# Nanobody replacements against a bacterial anti-sigma factor antagonist

The target was a bacterial anti-sigma factor antagonist: MQSLRRALGLPSVVGCRSVSLDVQTRQTEAGVTVVVPSGRLDVAGAPALKEAIGDAVKNGPPRLVIDLEGVSFVDSTGLGSVIAALKLVRGSRGDLRLAAPNQQVRVVLELTTLDRVFAYYPTVEDALTDF

The starting nanobody, numbered sequentially along its chain: QVQLVESGGGLVQAGGSLRLSCAASGFTFDVWRMEWYRQAPGKEREGLAYIEYEGHGTRYADSVKGRFTISRDNAKNTVYLQMNSLKPEDTAVYYCNVVSLDDDNNVYDYWGQGTQVTVSA

Predicted structure:
Amino acid sequence: MQSLRRALGLPSVVGCRSVSLDVQTRQTEAGVTVVVPSGRLDVAGAPALKEAIGDAVKNGPPRLVIDLEGVSFVDSTGLGSVIAALKLVRGSRGDLRLAAPNQQVRVVLELTTLDRVFAYYPTVEDALTDF
Amino acid sequence: QVQLVESGGGLVQAGGSLRLSCAASGFTFDVWRMEWYRQAPGKEREGLAYIEYEGHGTRYADSVKGRFTISRDNAKNTVYLQMNSLKPEDTAVYYCNVVSLDDDNNVYDYWGQGTQVTVSA
């Protein structure tokens, strides 16, 4: 079976299985960690976000901003990972704010009533104010 | 059982002050946004203010900004609304509210019974 799969020249799974969410982080002078995902927040991207949030909580004050400007798409699995992040951070006596969601993400938050659960802001600068 | 119990309402003269309290139980109070609403007779329920769980992210309706202050004491599971410079048009039943999630991420919307505030001219 494995040799037949290779012999058939099936497309590399690398292009289809990519962890398609790039996640970078930075820390402000006040100790807030800004988490900057880029790409799709779906089943493939959710583990990268979860890892970055977990690391931020372990390595500093649990005050986080997720900068959503580079997030093009969120499905139910991706939304679930953001909810899990919120619960983790607040359970660690911190907080998590969202910044710069695009229109699709704002509509998803509103339709799910999560716009009343998450604090979200037009910009990262706004999310950092009084944080 | 989630419970929100408002108190501190009453009769006050215009220009006076009242402090409302909302005692919360039956959920993890210190991780959810808390909100105040009011409903005057014959009017729709109006959102007044909210406070994020950490105590800093606050927002106010224009009709009360500068006069009302929302605050919370997470150690006492209580949210407050300090109302200053009260006007007869502030007469209403005042409600506190929380929107929370359960373990399955179902959204729940809980309301208190309300407390009457009456501002005489």

All structures and binding effects here were predicted by computation, and experiments might show otherwise.

## 1. D30E

Binder Asp30, in CDR1, only grazed target Arg93. D30E loosened the predicted grip, and the starting design was retained. The variant could not be placed reliably on the target, a result that so marginal a contact did not explain.

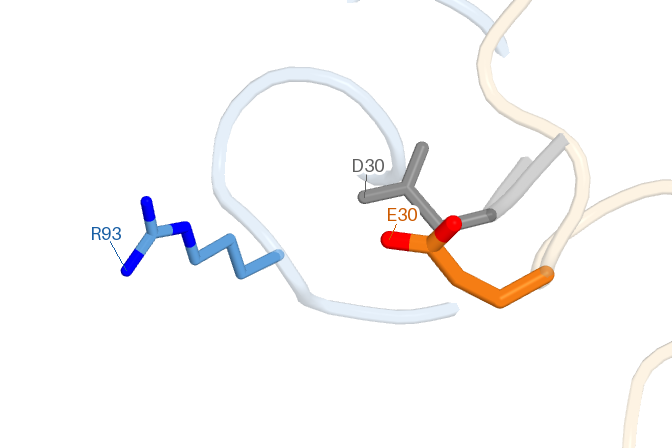
D30E beside target Arg93, with the old side chain gray, the new one orange and target residues blue. Here and below, any dashes link polar atoms that lie close in one sampled model; the text follows the consensus of the predictions, so the two can differ.

## 2. Y53H

Binder Tyr53, in CDR2, lay against target Arg90, Gly94 and Asp95 and hydrogen-bonded to the backbone of the latter two. Predicted binding after Y53H was better than at the start, and the replacement was kept. His53 preserved the Gly94 bond and the packing on Arg90 and Asp95, while adding a hydrogen bond to Arg90. A smaller, more polar ring probably suited this charged patch.

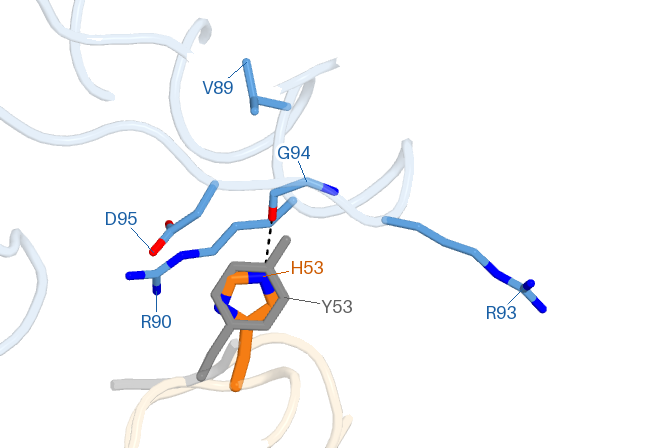
Y53H among target Arg90, Gly94 and Asp95.

## 3. D102Y

Binder Asp102, in CDR3, hydrogen-bonded through its backbone to target Lys87. D102Y registered as a large predicted loss and was dropped. No dependable binding mode emerged. Tyrosine could in principle make the same backbone bond, so the aspartate may have mattered for loop shape or for its charge near the lysine.

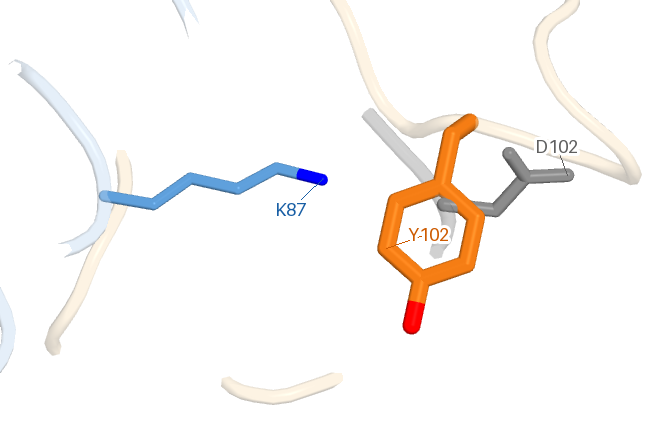
D102Y near target Lys87, with the variant laid onto the earlier design's pose.

## 4. L101F

Binder Leu101, in CDR3, nestled against target Lys87, Leu114 and Val117. Introducing L101F decreased the computed affinity, so leucine stayed. The variant's position was uncertain, but a rigid aromatic ring may have fitted this patch poorly.

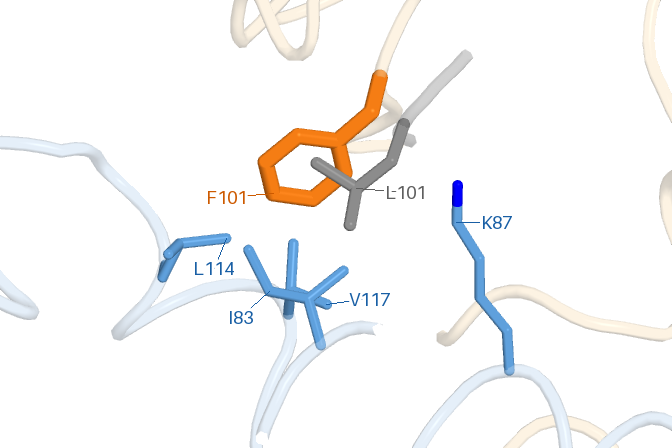
L101F laid onto the earlier design's pose, near target Lys87, Leu114 and Val117.

## 5. V99M

Binder Val99, also in CDR3, rested on target Arg116 and Val117. V99M greatly weakened the modelled grip and was discarded. The complex had no convincing arrangement, perhaps because there was little room for a longer side chain.

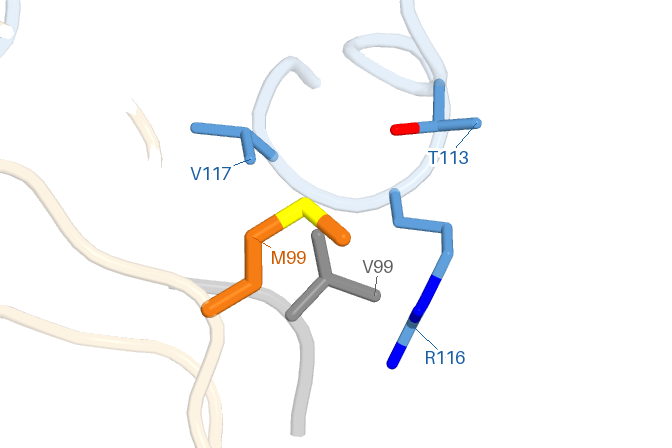
V99M beside target Thr113, Arg116 and Val117.

## 6. H53F/V99I

Binder His53 engaged target Arg90, Gly94 and Asp95, while binder Val99 touched target Arg116 and Val117. Predicted binding after H53F/V99I was far worse than that of the best design so far, and neither replacement was kept. No trustworthy contacts could be assigned. Phenylalanine lacks histidine's hydrogen-bonding nitrogens and isoleucine adds bulk, so either could have contributed.

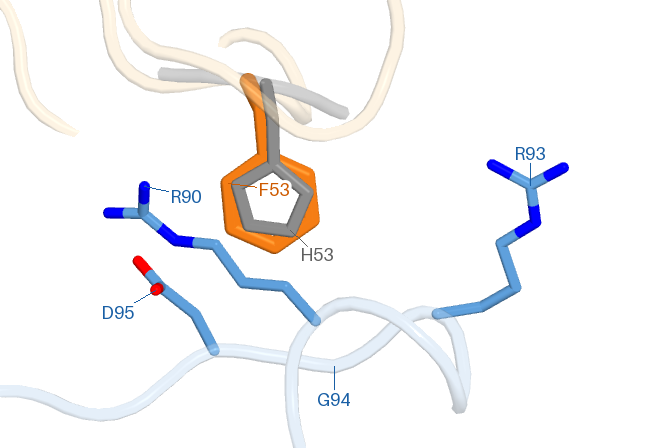
H53F near target Arg90, Gly94 and Asp95.

## 7. E52W

Binder Glu52, in CDR2, formed a salt bridge with target Arg90 but sat near the like charge of target Asp95. E52W came out as a predicted gain and was carried forward with Y53H.

Trp52 spread across target Arg116, Val117, Phe118 and Ala119. Binder His53 traded its hydrogen bond to target Arg90 for one to Asp95. Binder Arg33 lost its bonds to the backbone of target Arg116 and Phe118, and now lay against Arg116 despite their shared charge. The broad indole surface, perhaps helped by removing the repulsion with Asp95, apparently outweighed those costs.

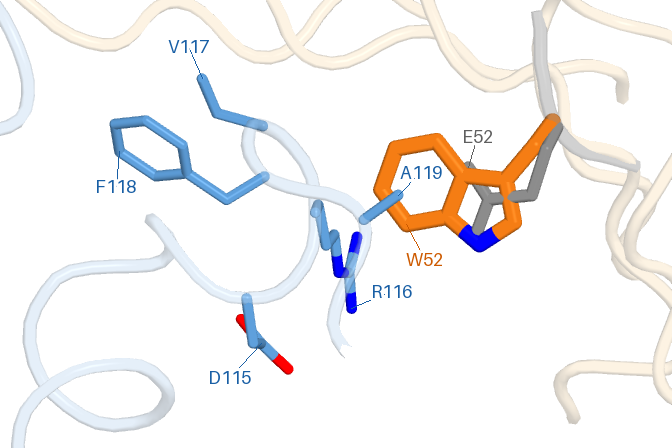
E52W along target Asp115 to Ala119, with the old binder laid onto the new pose.

## 8. H53W

Binder His53 now hydrogen-bonded to target Asp95. Introducing H53W lowered the predicted affinity, and histidine was retained. Trp53 kept that bond and packed against target Asp95, Phe118 and Ala119, while binder Gly55 bonded to target Arg97 and binder His56 to target Asp95 and Tyr121. However, binder Trp52 lost touch with target Val117, suggesting that the added contacts came at the expense of a more valuable one.

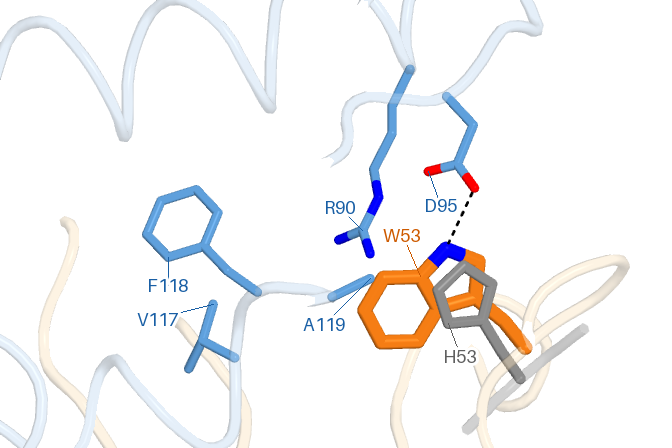
H53W near target Asp95, Val117, Phe118 and Ala119.

## 9. W52Y/L101F

Binder Trp52 covered target Arg116 to Ala119, and binder Leu101 touched target Val117. W52Y/L101F sharply loosened the predicted hold and was set aside. The variant had no well-defined placement. L101F had already been unfavorable alone, but the share due to the smaller ring at position 52 could not be separated.

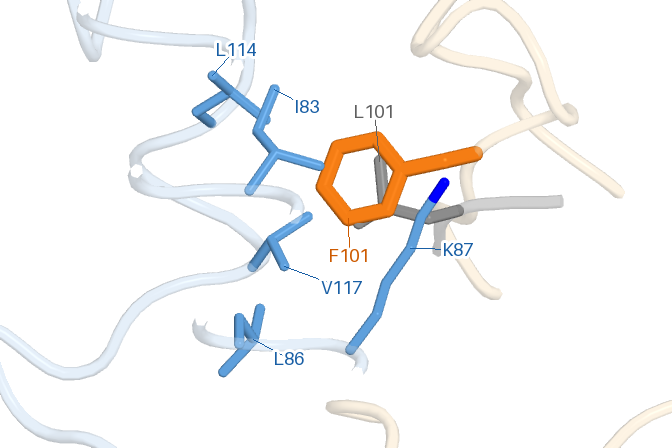
L101F near target Lys87, Leu114 and Val117.

## 10. V99I/D103N

Binder Val99 lay against target Thr113 and Arg116, and the backbone of binder Asp103 bonded to target Lys87. After V99I/D103N, computed binding fell below that of the best design so far, which stood. Ile99 kept the same partners and binder His53 gained packing on target Asp95, but Asn103 only brushed Lys87. Losing a bond and a negative charge near that lysine was a plausible cause, although the isoleucine could also have contributed.

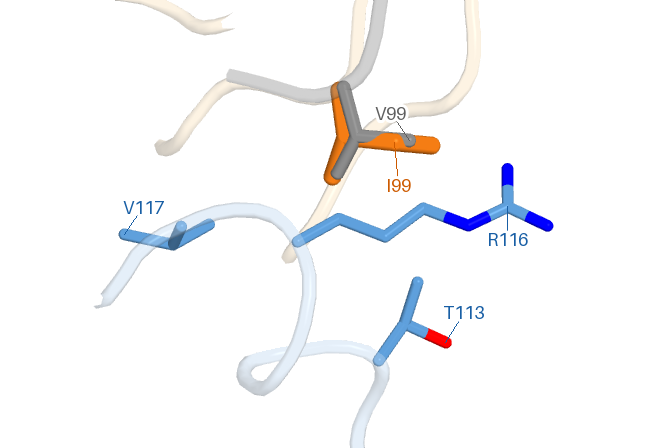
V99I beside target Thr113, Arg116 and Val117.

## 11. E54Y

Binder Glu54, in CDR2, formed a salt bridge with target Arg97 while lying near the like-charged Asp95. The prediction for E54Y was a loss, so glutamate stayed. Tyr54 rested on target Arg97 and Ala119 and hydrogen-bonded to Tyr121. Elsewhere, binder Asp109 gained a salt bridge to target Arg116, but binder Val99 and Asp102 lost their respective contacts with target Thr113 and Lys87. The gains seemingly did not repay these losses and the missing Arg97 charge pair.

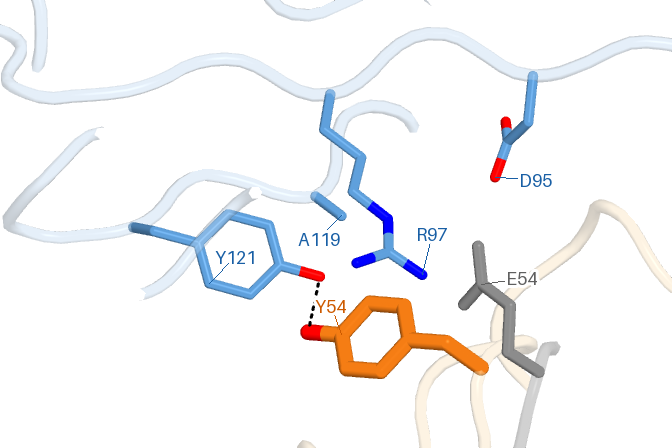
E54Y among target Asp95, Arg97, Ala119 and Tyr121.

## 12. S100L/D109G

In the binder's CDR3, Ser100 had no persistent target contact and Asp109 only skimmed target Arg116. S100L/D109G tightened the predicted grip, and both replacements joined E52W and Y53H. Neither new residue consistently touched the target, so the contacts did not explain the gain. An effect on loop shape was possible, from either replacement or both.

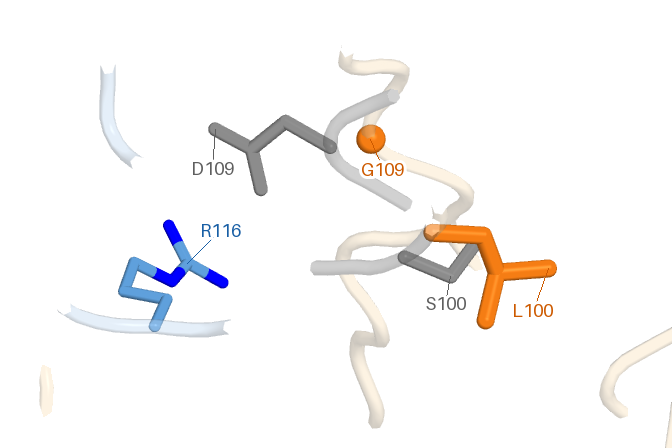
S100L/D109G with target Arg116.

## 13. W52G/N105D

Binder Trp52 lay across target Arg116 to Ala119, while binder Asn105, in CDR3, touched target Ile83 and hydrogen-bonded to Lys87. Modelled binding after W52G/N105D was far poorer than that of the best design so far, and the pair was dropped. The binder shifted, Gly52 made no lasting contact, and binder Asp102 lost its bond to Lys87. Asp105 stayed on Ile83 and formed a salt bridge with Lys87, which probably could not compensate for the missing indole.

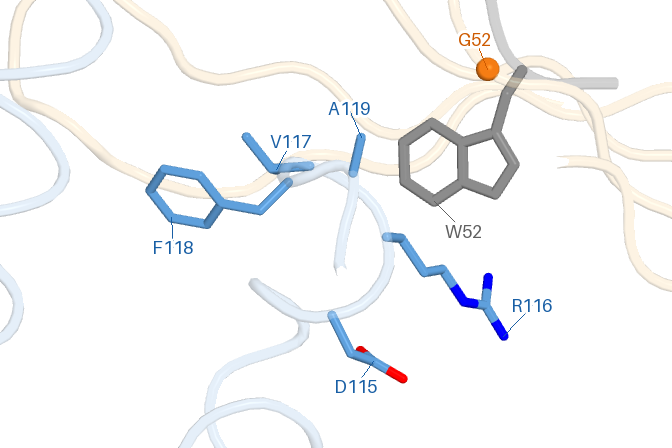
W52G along target Asp115 to Ala119.

## 14. H53W

With S100L/D109G now present, binder His53 both packed against and hydrogen-bonded to target Asp95. H53W was again a predicted loss and was not kept. Trp53 held the bond and reached target Phe118 and Ala119, but binder Trp52 came away from target Arg116, Val117 and Phe118. As in variant 8, the adjacent tryptophans appeared to compete for one surface.

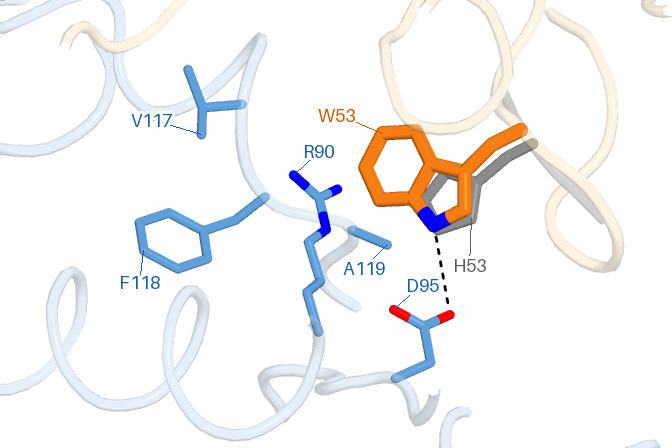
H53W beside target Asp95, Val117, Phe118 and Ala119.

## 15. L101P/N105M

Binder Leu101 touched target Val117, and binder Asn105 engaged target Ile83 and Lys87. Introducing L101P/N105M greatly decreased the expected affinity, and both were discarded.

Pro101 lay on target Ile83 and Lys87, and Met105 on Gly80 and Ile83. Binder Trp32 picked up target Leu86 and Arg90, and binder Asp103 formed a salt bridge with Lys87. However, binder Glu35 and Asn97 both released target Arg116, and binder Val99 left target Thr113. Giving up the polar bonds to Arg116 was a likely cost, though neither replacement could be singled out.

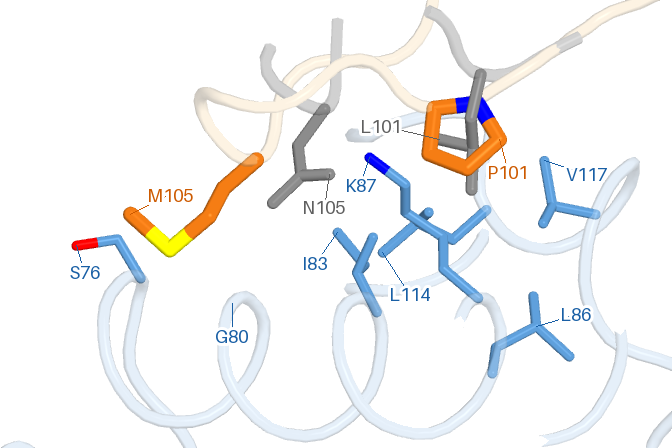
L101P/N105M near target Gly80, Ile83, Lys87 and Val117.

## 16. L101E/N105D

The same binder residues were replaced, with Leu101 starting on target Val117 and Asn105 on target Ile83 and Lys87. L101E/N105D loosened the predicted grip severely and was rejected. No reliable complex emerged. A carboxylate beside the nonpolar Val117 may have been costly, as may extra negative charge in an already acidic loop.

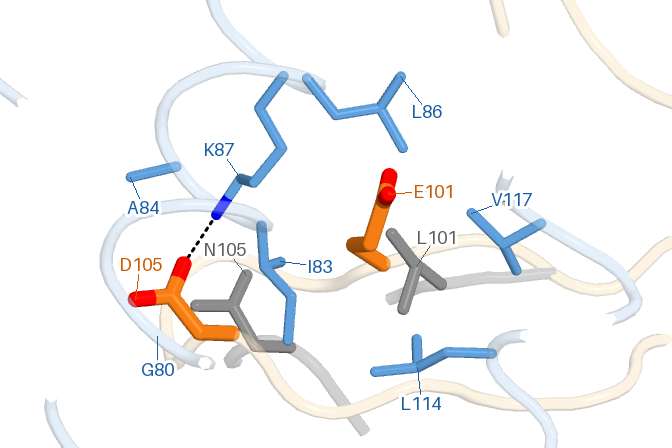
L101E/N105D near target Ile83, Lys87, Leu114 and Val117.

## 17. W52E

Binder Trp52, which covered target Arg116 to Ala119, was returned to glutamate. Predicted binding after W52E was far worse than that of the best design so far, so tryptophan remained. Glu52 found no stable partner. Binder Arg33 was no longer close to the like charge of target Arg116, but that relief seemed minor beside the lost packing.

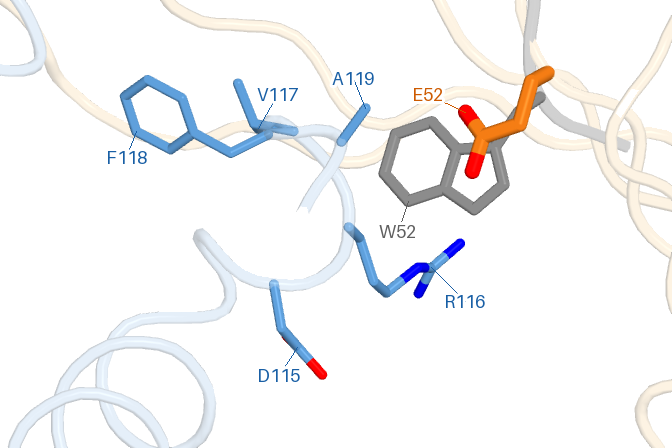
W52E along target Asp115 to Ala119.

## The best design and what the predictions favored

The best design overall was variant 12, which carried E52W/Y53H/S100L/D109G. It was predicted to bind far better than the starting nanobody, with moderate confidence in its modelled interface.

Its sequence: QVQLVESGGGLVQAGGSLRLSCAASGFTFDVWRMEWYRQAPGKEREGLAYIWHEGHGTRYADSVKGRFTISRDNAKNTVYLQMNSLKPEDTAVYYCNVVLLDDDNNVYGYWGQGTQVTVSA

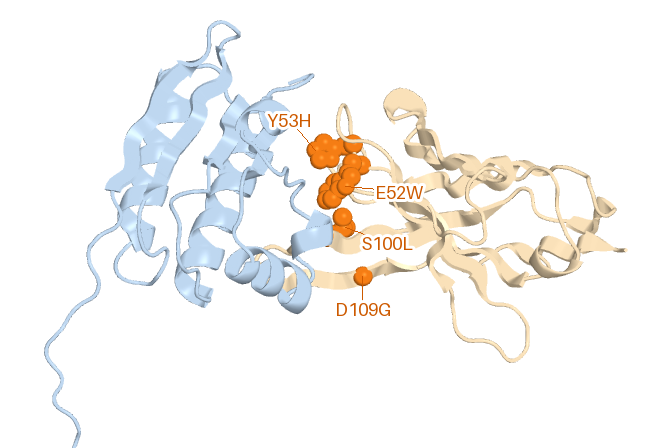
The whole final complex, with the target pale blue, the binder pale orange and side chains that differ from the start as orange spheres.

The predictions favored a broad aromatic side chain, tryptophan, at binder position 52 to cover target Arg116 to Ala119. Beside it, they preferred a compact polar histidine at 53, facing target Asp95, and glutamate over tyrosine at 54. Binder Glu35 and Asn97 supplied a salt bridge and a hydrogen bond to target Arg116 and looked worth preserving, although neither was varied.

In CDR3, the favored binder had modest aliphatic side chains, with Val99 on target Thr113 and Arg116 and Leu101 on target Val117. It also kept the polar Asp102, Asp103 and Asn105 near target Lys87, though only Asp102 was tested alone. Binder Leu100 and Gly109 were favored as a pair, without steady target contacts.

The predictions argued against added bulk at binder positions 99 and 101, tyrosine at 102, glutamate at 30, a second tryptophan at 53, and giving up Trp52. New contacts did not help when they displaced that tryptophan or came with the loss of the Glu35 and Asn97 bonds to target Arg116.